# Changing a Nanobody One Trial at a Time: A Carboxypeptidase Regulatory-Like Domain as Target

The target is a carboxypeptidase regulatory-like domain-containing protein from Filimonas.

Target sequence: MIMSITDSYRFVPYTIKGSVVAASDQRPLEKVYVSAVMGEEEALTDKNGNFELHTWQHLPITVQVVHADFVSEKVVLTDVSEKQVFRLRKK

Starting nanobody, numbered sequentially from its first residue: EVQLLESGGGLVQPGGSLRLSCAASGRPLNIFNTAWFRQAPGKERELVSEITSSNKTKYADSVKGRFTISRDNSKNTLYLQMNSLKPEDTAVYYCNASFYGDGSPEVYWGQGTLVTVSS

A model of the two together, with the target as the first chain:
């Protein structure tokens, strides 16, 4: 299968850096599960809400964001060059 | 340390317009993700619009096409132009500046400005 033109010459995975915060007050959320490929390309946020995720997926990349106390989100990224901020709503 | 002061709220008829301002002191707003939130009576605070430090904008679906966020770095001021106002836009509007670096996050809030849309 031929990779897309945007991914044809990539020799390293994308690095997606970001933070997960509560939607209502932008407070950082620890221990949020963030994945592009469940079980393989995944990370947990630290005490400051920060994560770093490495992925070989082609853009656009769908990222799952899951925490037991918050409504799960799927975020579609068309650009990963900047730090991401994902917002979760409390259940 | 950043201090944020909102202004421009008031009473307006449906279909009217208002421009909110958020003047910042202490540090340049352009290093932050800056945003407007609002809280209607009895409801949770919600994101209205955001402009990132790299000038990318985001809008809540309920305000798309009616509200425009902007930032004037020379005046260190964040704006929200609100057109075609509806009664459901009635809320206290809050300015927010946030920075999520490698360390502890920085999150600053203004005290809010009231917008009332009523006949």
């Amino acid at each position: 299968m031929i990779m897309s033109i945007t991914d044809s010459y990539r020799f390293v995975p994308y690095t997606i850096k970001g933070s997960v915060v509560a939607a209502s007050d932008q407070r950082p959320l620890e221990k949020v599960y963030v994945s592009a490929v469940m079980g393989e390309e995944e990370a947990l946020t630290d005490k400051n809400g920060n994560f770093e995720l490495h992925t070989w997926q082609h853009l656009p990349i769908t990222v799952q964001v899951v925490h037991a106390d918050f409504v799960s989100e799927k975020v579609v990224l068309t650009d990963v060059s900047e730090k991401q901020v994902f917002r979760l709503r409390k259940k | 340390e950043v201090q944020l002061l909102e202004s421009g709220g008031g009473l307006v008829q449906p279909g009217g317009s208002l421009r909110l301002s958020c003047a910042a002191s202490g540090r340049p707003l352009n290093i932050f993700n800056t945003a407007w939130f609002r809280q209607a009576p009895g409801k949770e605070r919600e994101l209205v619009s955001e402009i990132t430090s790299s000038n990318k904008t985001k809008y809540a679906d309920s305000v798309k096409g009616r509200f425009t966020i902007s930032r004037d770095n020379s005046k260190n001021t964040l704006y929200l132009q609100m057109n075609s106002l509806k009664p459901e836009d009635t809320a206290v509007y809050y300015c927010n500046a946030s920075f999520y670096g490698d360390g502890s996050p920085e999150v600053y809030w203004g005290q809010g400005t009231l917008v009332t849309v009523s006949s």

Nothing here was tested in the laboratory: the structures and the effects on binding are all computed predictions.

## Trial 1: Glu50→Gln

The starting design is the first incumbent. In its second CDR, the binder's Glu50 forms a salt bridge with the target's Arg87, which lies on a strand. The mutation replaces this acidic side chain with glutamine, similar in size but uncharged.

With Glu50→Gln, the affinity of the binder for the target is predicted to fall, and by a large margin. The incumbent stays. The model no longer settles on a reliable placement of the two proteins, so no new contacts can be read. The likely reason is the lost negative charge: glutamine can still hydrogen-bond, but it cannot form a salt bridge with arginine.

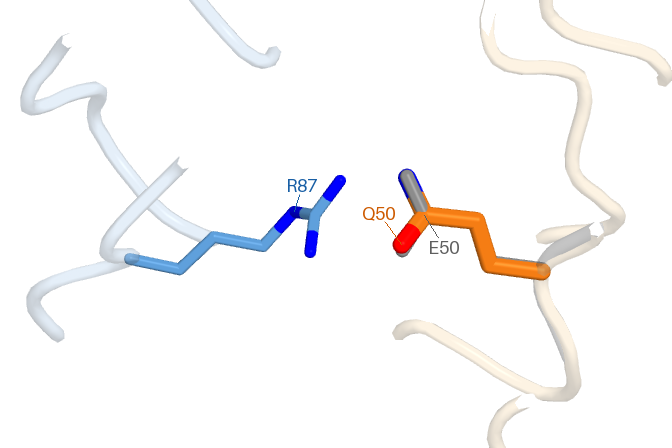
Glu50→Gln laid onto the incumbent's pose, with the old side chain in gray, the new one in orange and the target's Arg87 in blue. These views use one predicted model apiece and draw its polar contacts as dashes; the discussion ignores those that don't recur across predictions.

## Trial 2: Gly103→Gln

Gly103 sits in the binder's third CDR, where its backbone hydrogen-bonds to Asn48 in a target loop. Glutamine adds a long, polar, uncharged side chain.

The model flags Gly103→Gln as probably indistinguishable from the incumbent in affinity, so the incumbent is kept. The backbone hydrogen bond to Asn48 survives, and the new side chain adds no listed contact of its own. That may be why so little changes: the interaction here belongs to the backbone, which the mutation leaves in place.

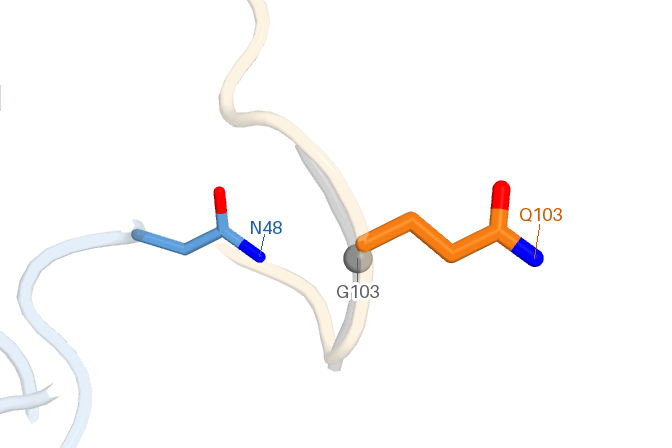
Gly103→Gln in the binder, shown with the target's Asn48.

## Trial 3: Gly103→Lys

The same glycine, with the same backbone hydrogen bond to the target's Asn48, is now exchanged for lysine, which is long and positively charged.

The Gly103→Lys mutation is predicted to spare affinity for the target; the variant comes out about level, and the incumbent remains. This time the backbone hydrogen bond is gone, leaving only slight contact with the target's Asn48 and Asn50. Since losing it costs little in the prediction, that single bond is probably not critical.

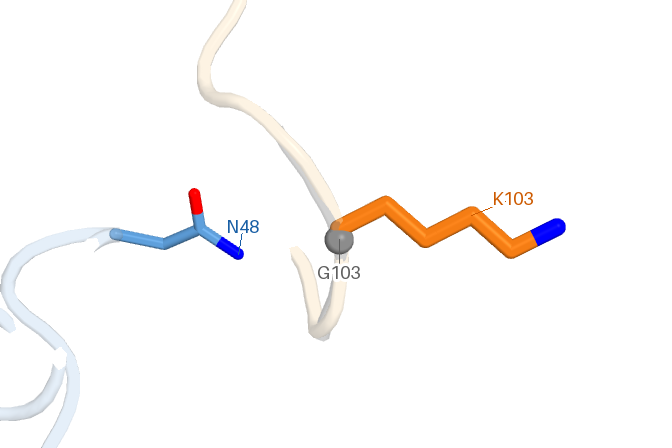
Gly103→Lys in the binder, shown with the target's Asn48.

## Trial 4: Tyr100→Ile

Tyr100, also in the third CDR, lies against the target's Ser19, Val21 and Val85, all on strands. Its side chain hydrogen-bonds to the backbone of Gln26, and its own backbone hydrogen-bonds to Lys83. Isoleucine keeps a greasy side chain but removes both the aromatic ring and the hydroxyl.

Tyr100→Ile in the binder is likely a poorer binder than the incumbent, by a plain margin in the prediction, and is not carried forward. No dependable placement emerges from the model. Hydrophobic character alone is apparently not enough here; the smaller, non-aromatic side chain probably covers the target's surface less well.

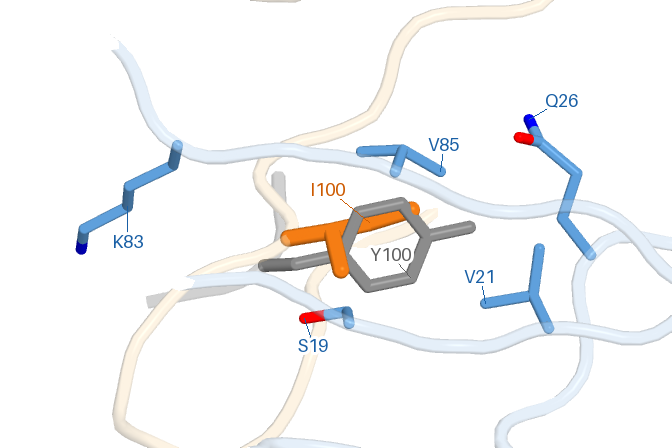
Tyr100→Ile in the binder, with the target's Ser19, Val21, Gln26, Lys83 and Val85.

## Trial 5: Gly101→Arg

Next along the third CDR, Gly101 uses its backbone to hydrogen-bond to the target's Asn50 and Lys83. Arginine brings a large, positively charged side chain to a position that had none.

Engineered into the incumbent, the Gly101→Arg mutation is predicted to loosen binding to the target plainly. The incumbent stays. The modelled interface is too uncertain to show what the arginine does. A reasonable inference is that its bulk does not fit where the backbone sits so close to the target.

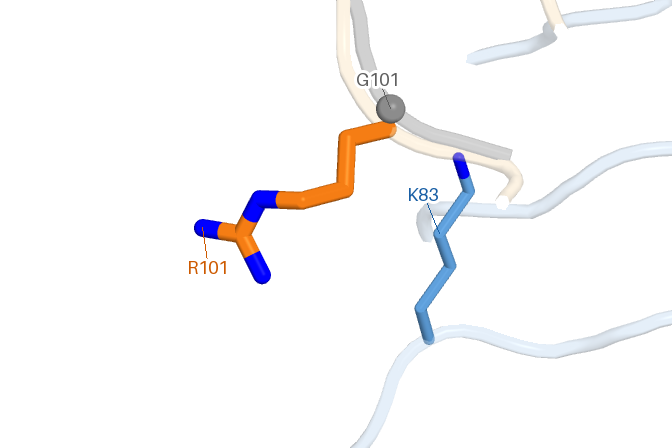
Gly101→Arg in the binder, shown with the target's Lys83.

## Trial 6: Glu50→Arg

This trial returns to Glu50 and its salt bridge with the target's Arg87. Arginine reverses the charge at the binder's position, from negative to positive.

With Glu50→Arg, predicted affinity for the target falls sharply, and the incumbent is retained. Again the model offers no trustworthy arrangement. The mutation removes the salt bridge and would set two positive charges against each other, so repulsion probably adds to the loss.

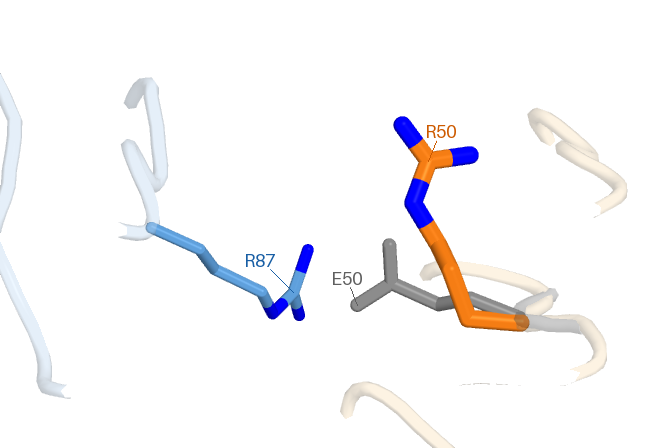
Glu50→Arg laid onto the incumbent's pose, with the target's Arg87.

## Trial 7: Tyr100→Ser

Tyr100, with its broad contact across the target's Ser19, Val21 and Val85 and its hydrogen bonds to Gln26 and Lys83, is replaced by serine. Serine keeps a hydroxyl but has no ring.

The model flags Tyr100→Ser as probably much looser than the incumbent, which therefore stays. The predicted complex has no reliable interface to inspect. Serine is small and polar, so the likely cause is the loss of the large nonpolar surface that tyrosine supplied.

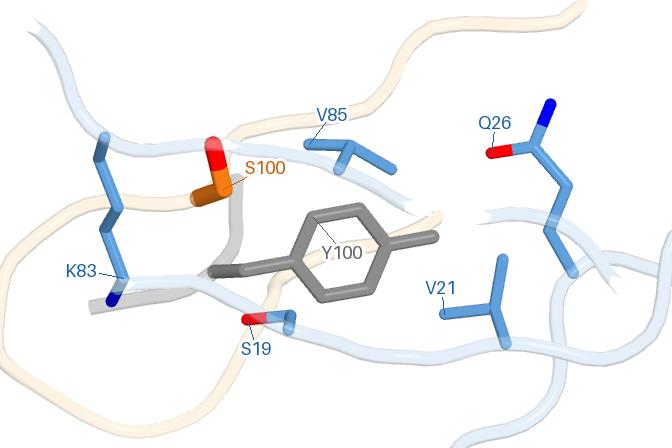
Tyr100→Ser in the binder, with the target's Ser19, Val21, Gln26, Lys83 and Val85.

## Trial 8: Ser98→Asp + Tyr100→His

Two mutations in the third CDR arrive together. Ser98 has only marginal contact with the target's Gln26, and aspartate gives it a negative charge. Tyr100, with the contacts already described, becomes histidine, whose ring is smaller and more polar.

The Ser98→Asp + Tyr100→His pair is predicted to compromise affinity for the target severely, and the incumbent is unchanged. No confident interface is modelled. Histidine may be a poor substitute against the target's nonpolar valines, but the trial cannot separate its effect from that of the new aspartate.

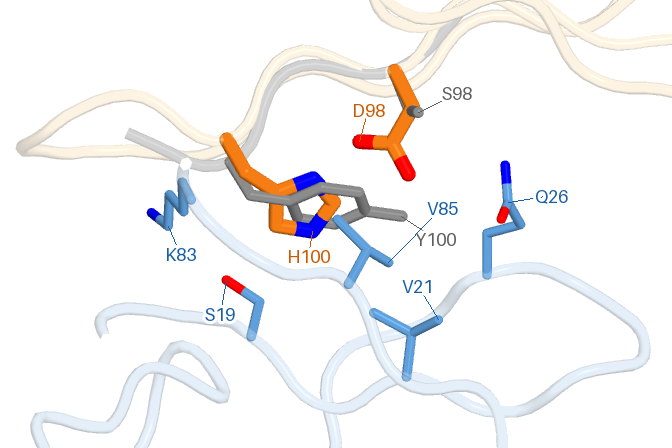
Ser98→Asp + Tyr100→His laid onto the incumbent's pose, with the target's Ser19, Val21, Gln26, Lys83 and Val85.

## Trial 9: Asn33→Ser + Gly101→Glu

Asn33, in the first CDR, makes only marginal contact with the target's Val85; serine is a smaller polar replacement. Gly101, whose backbone hydrogen-bonds to the target's Asn50 and Lys83, becomes glutamate, which is negatively charged.

Asn33→Ser + Gly101→Glu in the binder is likely a poorer binder than the incumbent, a plain predicted loss, so the pair is dropped. The contacts cannot be read with confidence. Glutamate's opposite charge to Lys83 evidently does not rescue the design, which would fit a problem of size at position 101, although the serine may share the blame.

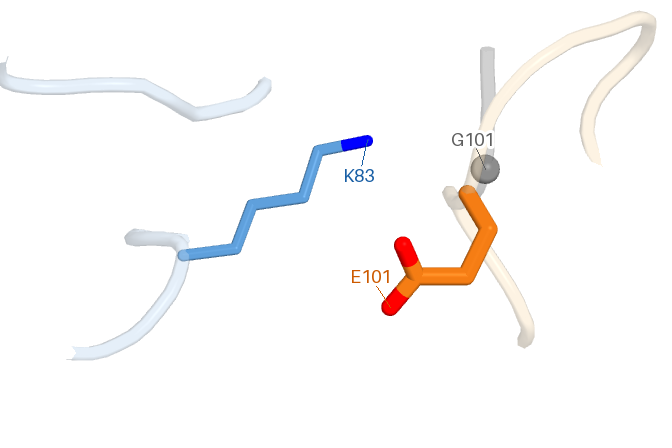
Gly101→Glu in the binder, shown with the target's Lys83.

## Trial 10: Lys58→Gln

Lys58, in the second CDR, places a positive charge near the target's Arg87, which is also positive. Glutamine removes that charge while remaining polar.

Engineered into the incumbent, the Lys58→Gln mutation is predicted to preserve binding to the target at about the same level. The incumbent stays. Glutamine keeps only a slight contact with Arg87. Relieving the like charges brings no clear gain, perhaps because the repulsion was weak to begin with.

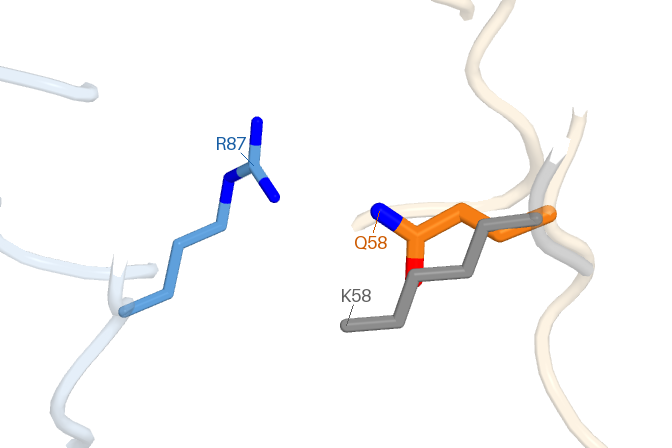
Lys58→Gln in the binder, shown with the target's Arg87.

## Trial 11: Tyr100→Phe

Tyr100 is tried once more. Phenylalanine keeps the aromatic ring but lacks the hydroxyl, and with it the means to make tyrosine's side-chain hydrogen bond to the backbone of the target's Gln26.

With Tyr100→Phe, the binder's affinity for the target is predicted to rise plainly, and this variant becomes the incumbent. Phe100 rests against the target's Ser19, Val21, Val85 and now Gln26, and its backbone still hydrogen-bonds to Lys83. The binder's Ser98 also gains a hydrogen bond to Gln26. The ring probably matters more here than the hydroxyl, which suits a largely nonpolar contact.

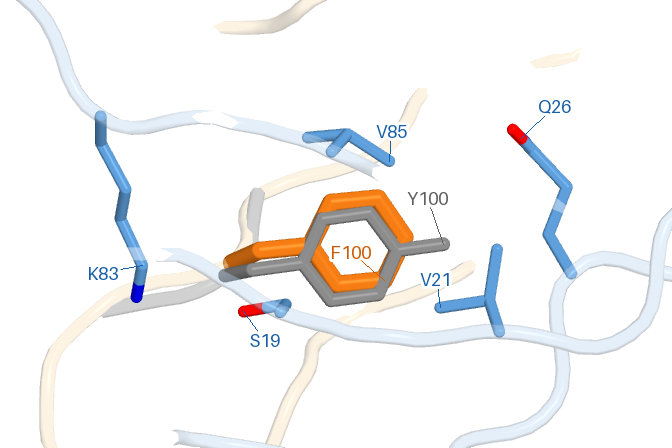
Tyr100→Phe in the binder, with the target's Ser19, Val21, Gln26, Lys83 and Val85.

## Trial 12: Phe100→Gly + Pro105→Val

The new incumbent's Phe100, with the contacts just described, is replaced by glycine, which has no side chain. At the same time Pro105, in the third CDR and resting against the target's Pro28 and Asn48, becomes valine, another nonpolar residue.

The model flags Phe100→Gly + Pro105→Val as probably far looser than the incumbent, which is kept. No settled interface is predicted. Removing the aromatic side chain is a plausible cause, but the contribution of valine remains unknown.

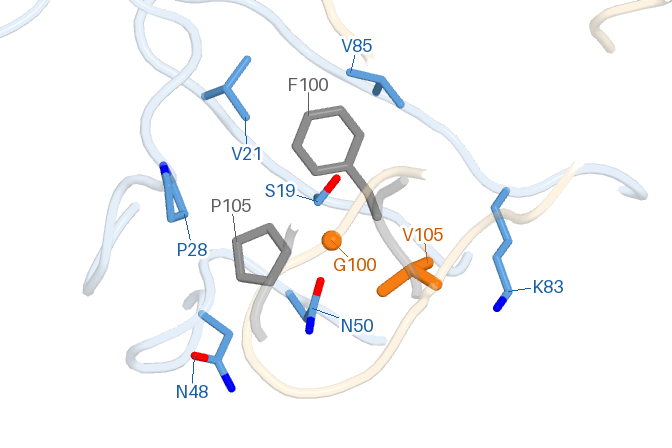
Phe100→Gly + Pro105→Val in the binder, with the target's Ser19, Val21, Pro28, Asn48, Asn50, Lys83 and Val85.

## Trial 13: Gly101→Arg + Asp102→Glu

Gly101→Arg returns, now in the Phe100 background and joined by a neighbor. Gly101 hydrogen-bonds through its backbone to the target's Asn50 and Lys83, and Asp102 does so to Asn50. Glutamate keeps aspartate's charge on a longer side chain.

The Gly101→Arg + Asp102→Glu pair is predicted to compromise affinity for the target heavily; the incumbent stands. Arg101 keeps its backbone hydrogen bond to Asn50 but loses the one to Lys83, while Glu102 is left with slight contact to Asn50. Added bulk may disturb this close backbone contact, though the two mutations cannot be told apart here.

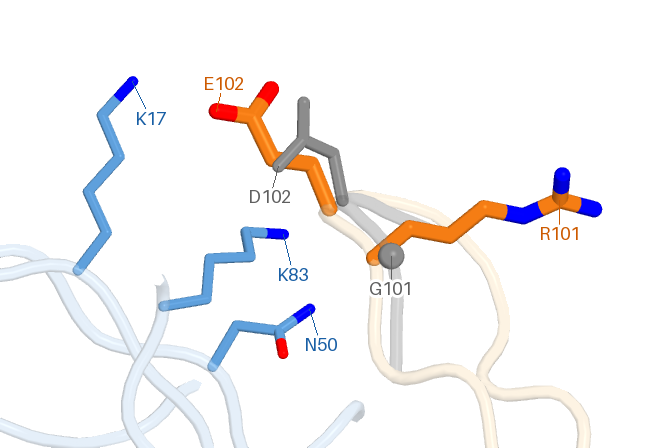
Gly101→Arg + Asp102→Glu in the binder, with the target's Lys17, Asn50 and Lys83.

## Trial 14: Val107→Gln

Val107, late in the third CDR, lies at the edge of the target's Asp25 and Gln26 with little real contact. Glutamine exchanges its nonpolar side chain for a longer one that can hydrogen-bond.

Val107→Gln in the binder is likely a better binder than the incumbent, with a plain predicted gain, and it takes over. Gln107 hydrogen-bonds to the backbone of Asp25 and to Gln26. Elsewhere, the binder's Leu47 now rests against Arg87, and Ser104 hydrogen-bonds to Asn48. A polar side chain probably suits this polar loop better than valine.

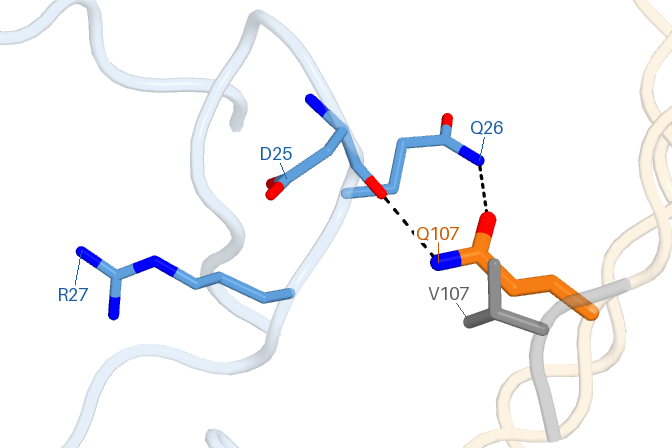
Val107→Gln in the binder, with the target's Asp25, Gln26 and Arg27.

## Trial 15: Asn30→Ser

Asn30, in the first CDR, has no steady contact with the target. Serine is smaller but also polar and uncharged.

Engineered into the incumbent, the Asn30→Ser mutation is predicted to preserve binding to the target, with no clear difference, and the incumbent stays. Ser30 makes no steady contact either. A mild exchange away from the interface would be expected to matter little.

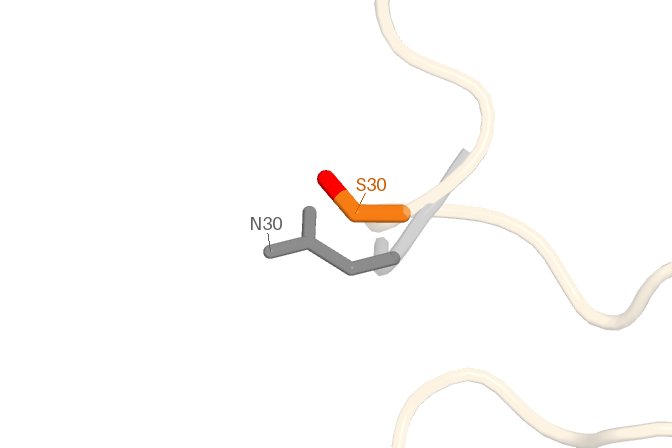
Asn30→Ser in the binder, with no target residue close enough to be drawn.

## Trial 16: Ile31→Asp + Ser104→Gly

Ile31, in the first CDR, has no steady target contact; aspartate makes it polar and negatively charged. Ser104, in the third CDR, hydrogen-bonds to the target's Asn48; glycine removes its side chain.

With Ile31→Asp + Ser104→Gly, predicted affinity for the target rises plainly, and the pair is carried forward in a new incumbent. Asp31 still has no steady contact, and Gly104 only grazes Asn48 and Asn50. Asp102 gains a backbone hydrogen bond to Asn48, but Phe100 loses its contact with Gln26, and Gly101 and Gly103 lose backbone hydrogen bonds to Lys83 and Asn50 respectively. These changes do not explain the gain, nor can it be assigned to either mutation.

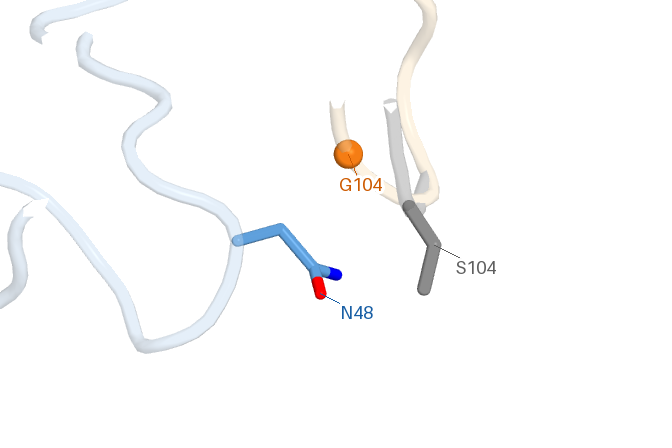
Ser104→Gly in the binder, shown with the target's Asn48.

## Trial 17: Asn96→Leu

Asn96, at the start of the third CDR, hydrogen-bonds to the target's Gln26. Leucine is of similar size but nonpolar.

The model flags Asn96→Leu as probably far looser than the incumbent, which is retained. No reliable interface is predicted. Leucine's side chain cannot hydrogen-bond, so the polar partner Gln26 is probably left unsatisfied.

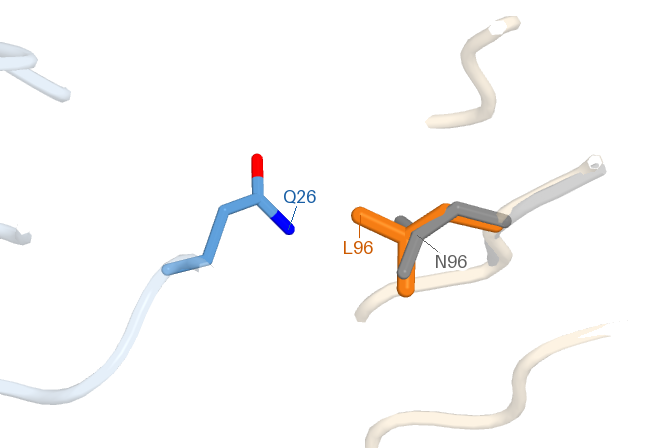
Asn96→Leu laid onto the incumbent's pose, with the target's Gln26.

## The Final Design

The best design is the incumbent from Trial 16, carrying Ile31→Asp, Tyr100→Phe, Ser104→Gly and Val107→Gln. It is predicted to bind far better than the starting nanobody, through a confidently modelled interface.

Final sequence: EVQLLESGGGLVQPGGSLRLSCAASGRPLNDFNTAWFRQAPGKERELVSEITSSNKTKYADSVKGRFTISRDNSKNTLYLQMNSLKPEDTAVYYCNASFFGDGGPEQYWGQGTLVTVSS

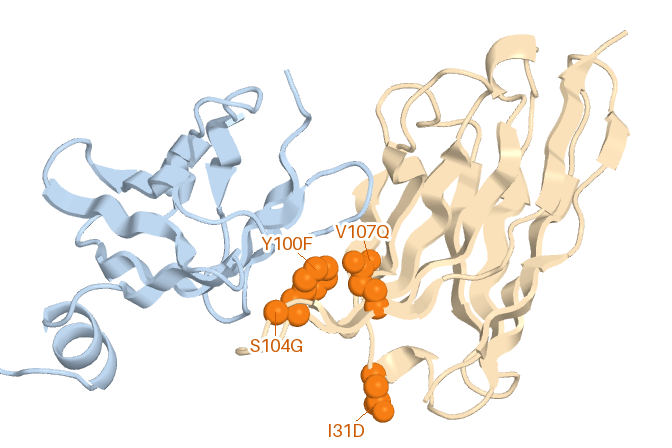
The whole final complex, with the target in pale blue, the binder in pale orange and the side chains that differ from the start as orange spheres.

## What This Target Wants from a Binder

The predictions favor a negative charge at binder position 50, facing the target's Arg87. Neutral glutamine and positive arginine both fail badly there, so glutamate is the residue to keep.

At position 100, they favor a large aromatic side chain against the target's Ser19, Val21 and Val85. Phenylalanine surpasses tyrosine, while isoleucine and serine each lose on their own. Histidine and glycine also appear in losing designs, but only alongside other mutations.

Around the target's Gln26, polar side chains do well. Asparagine at 96 is worth protecting, since leucine is costly, and glutamine at 107 improves on valine.

Position 101 is best left as glycine. Arginine alone is predicted to weaken binding, and the paired trials with arginine or glutamate agree without proving the point. Position 103 is more forgiving, accepting glutamine or lysine without clear change, as do positions 58 and 30 with the single replacements tried.

Some questions stay open. Aspartate at 31 and glycine at 104 help as a pair, for reasons the contacts do not reveal. Lys56, which forms a salt bridge with the target's Asp79, and Phe37 and Trp109, which lie against Gln26 and Asp25, were never varied; keeping them is the cautious choice, not a tested lesson.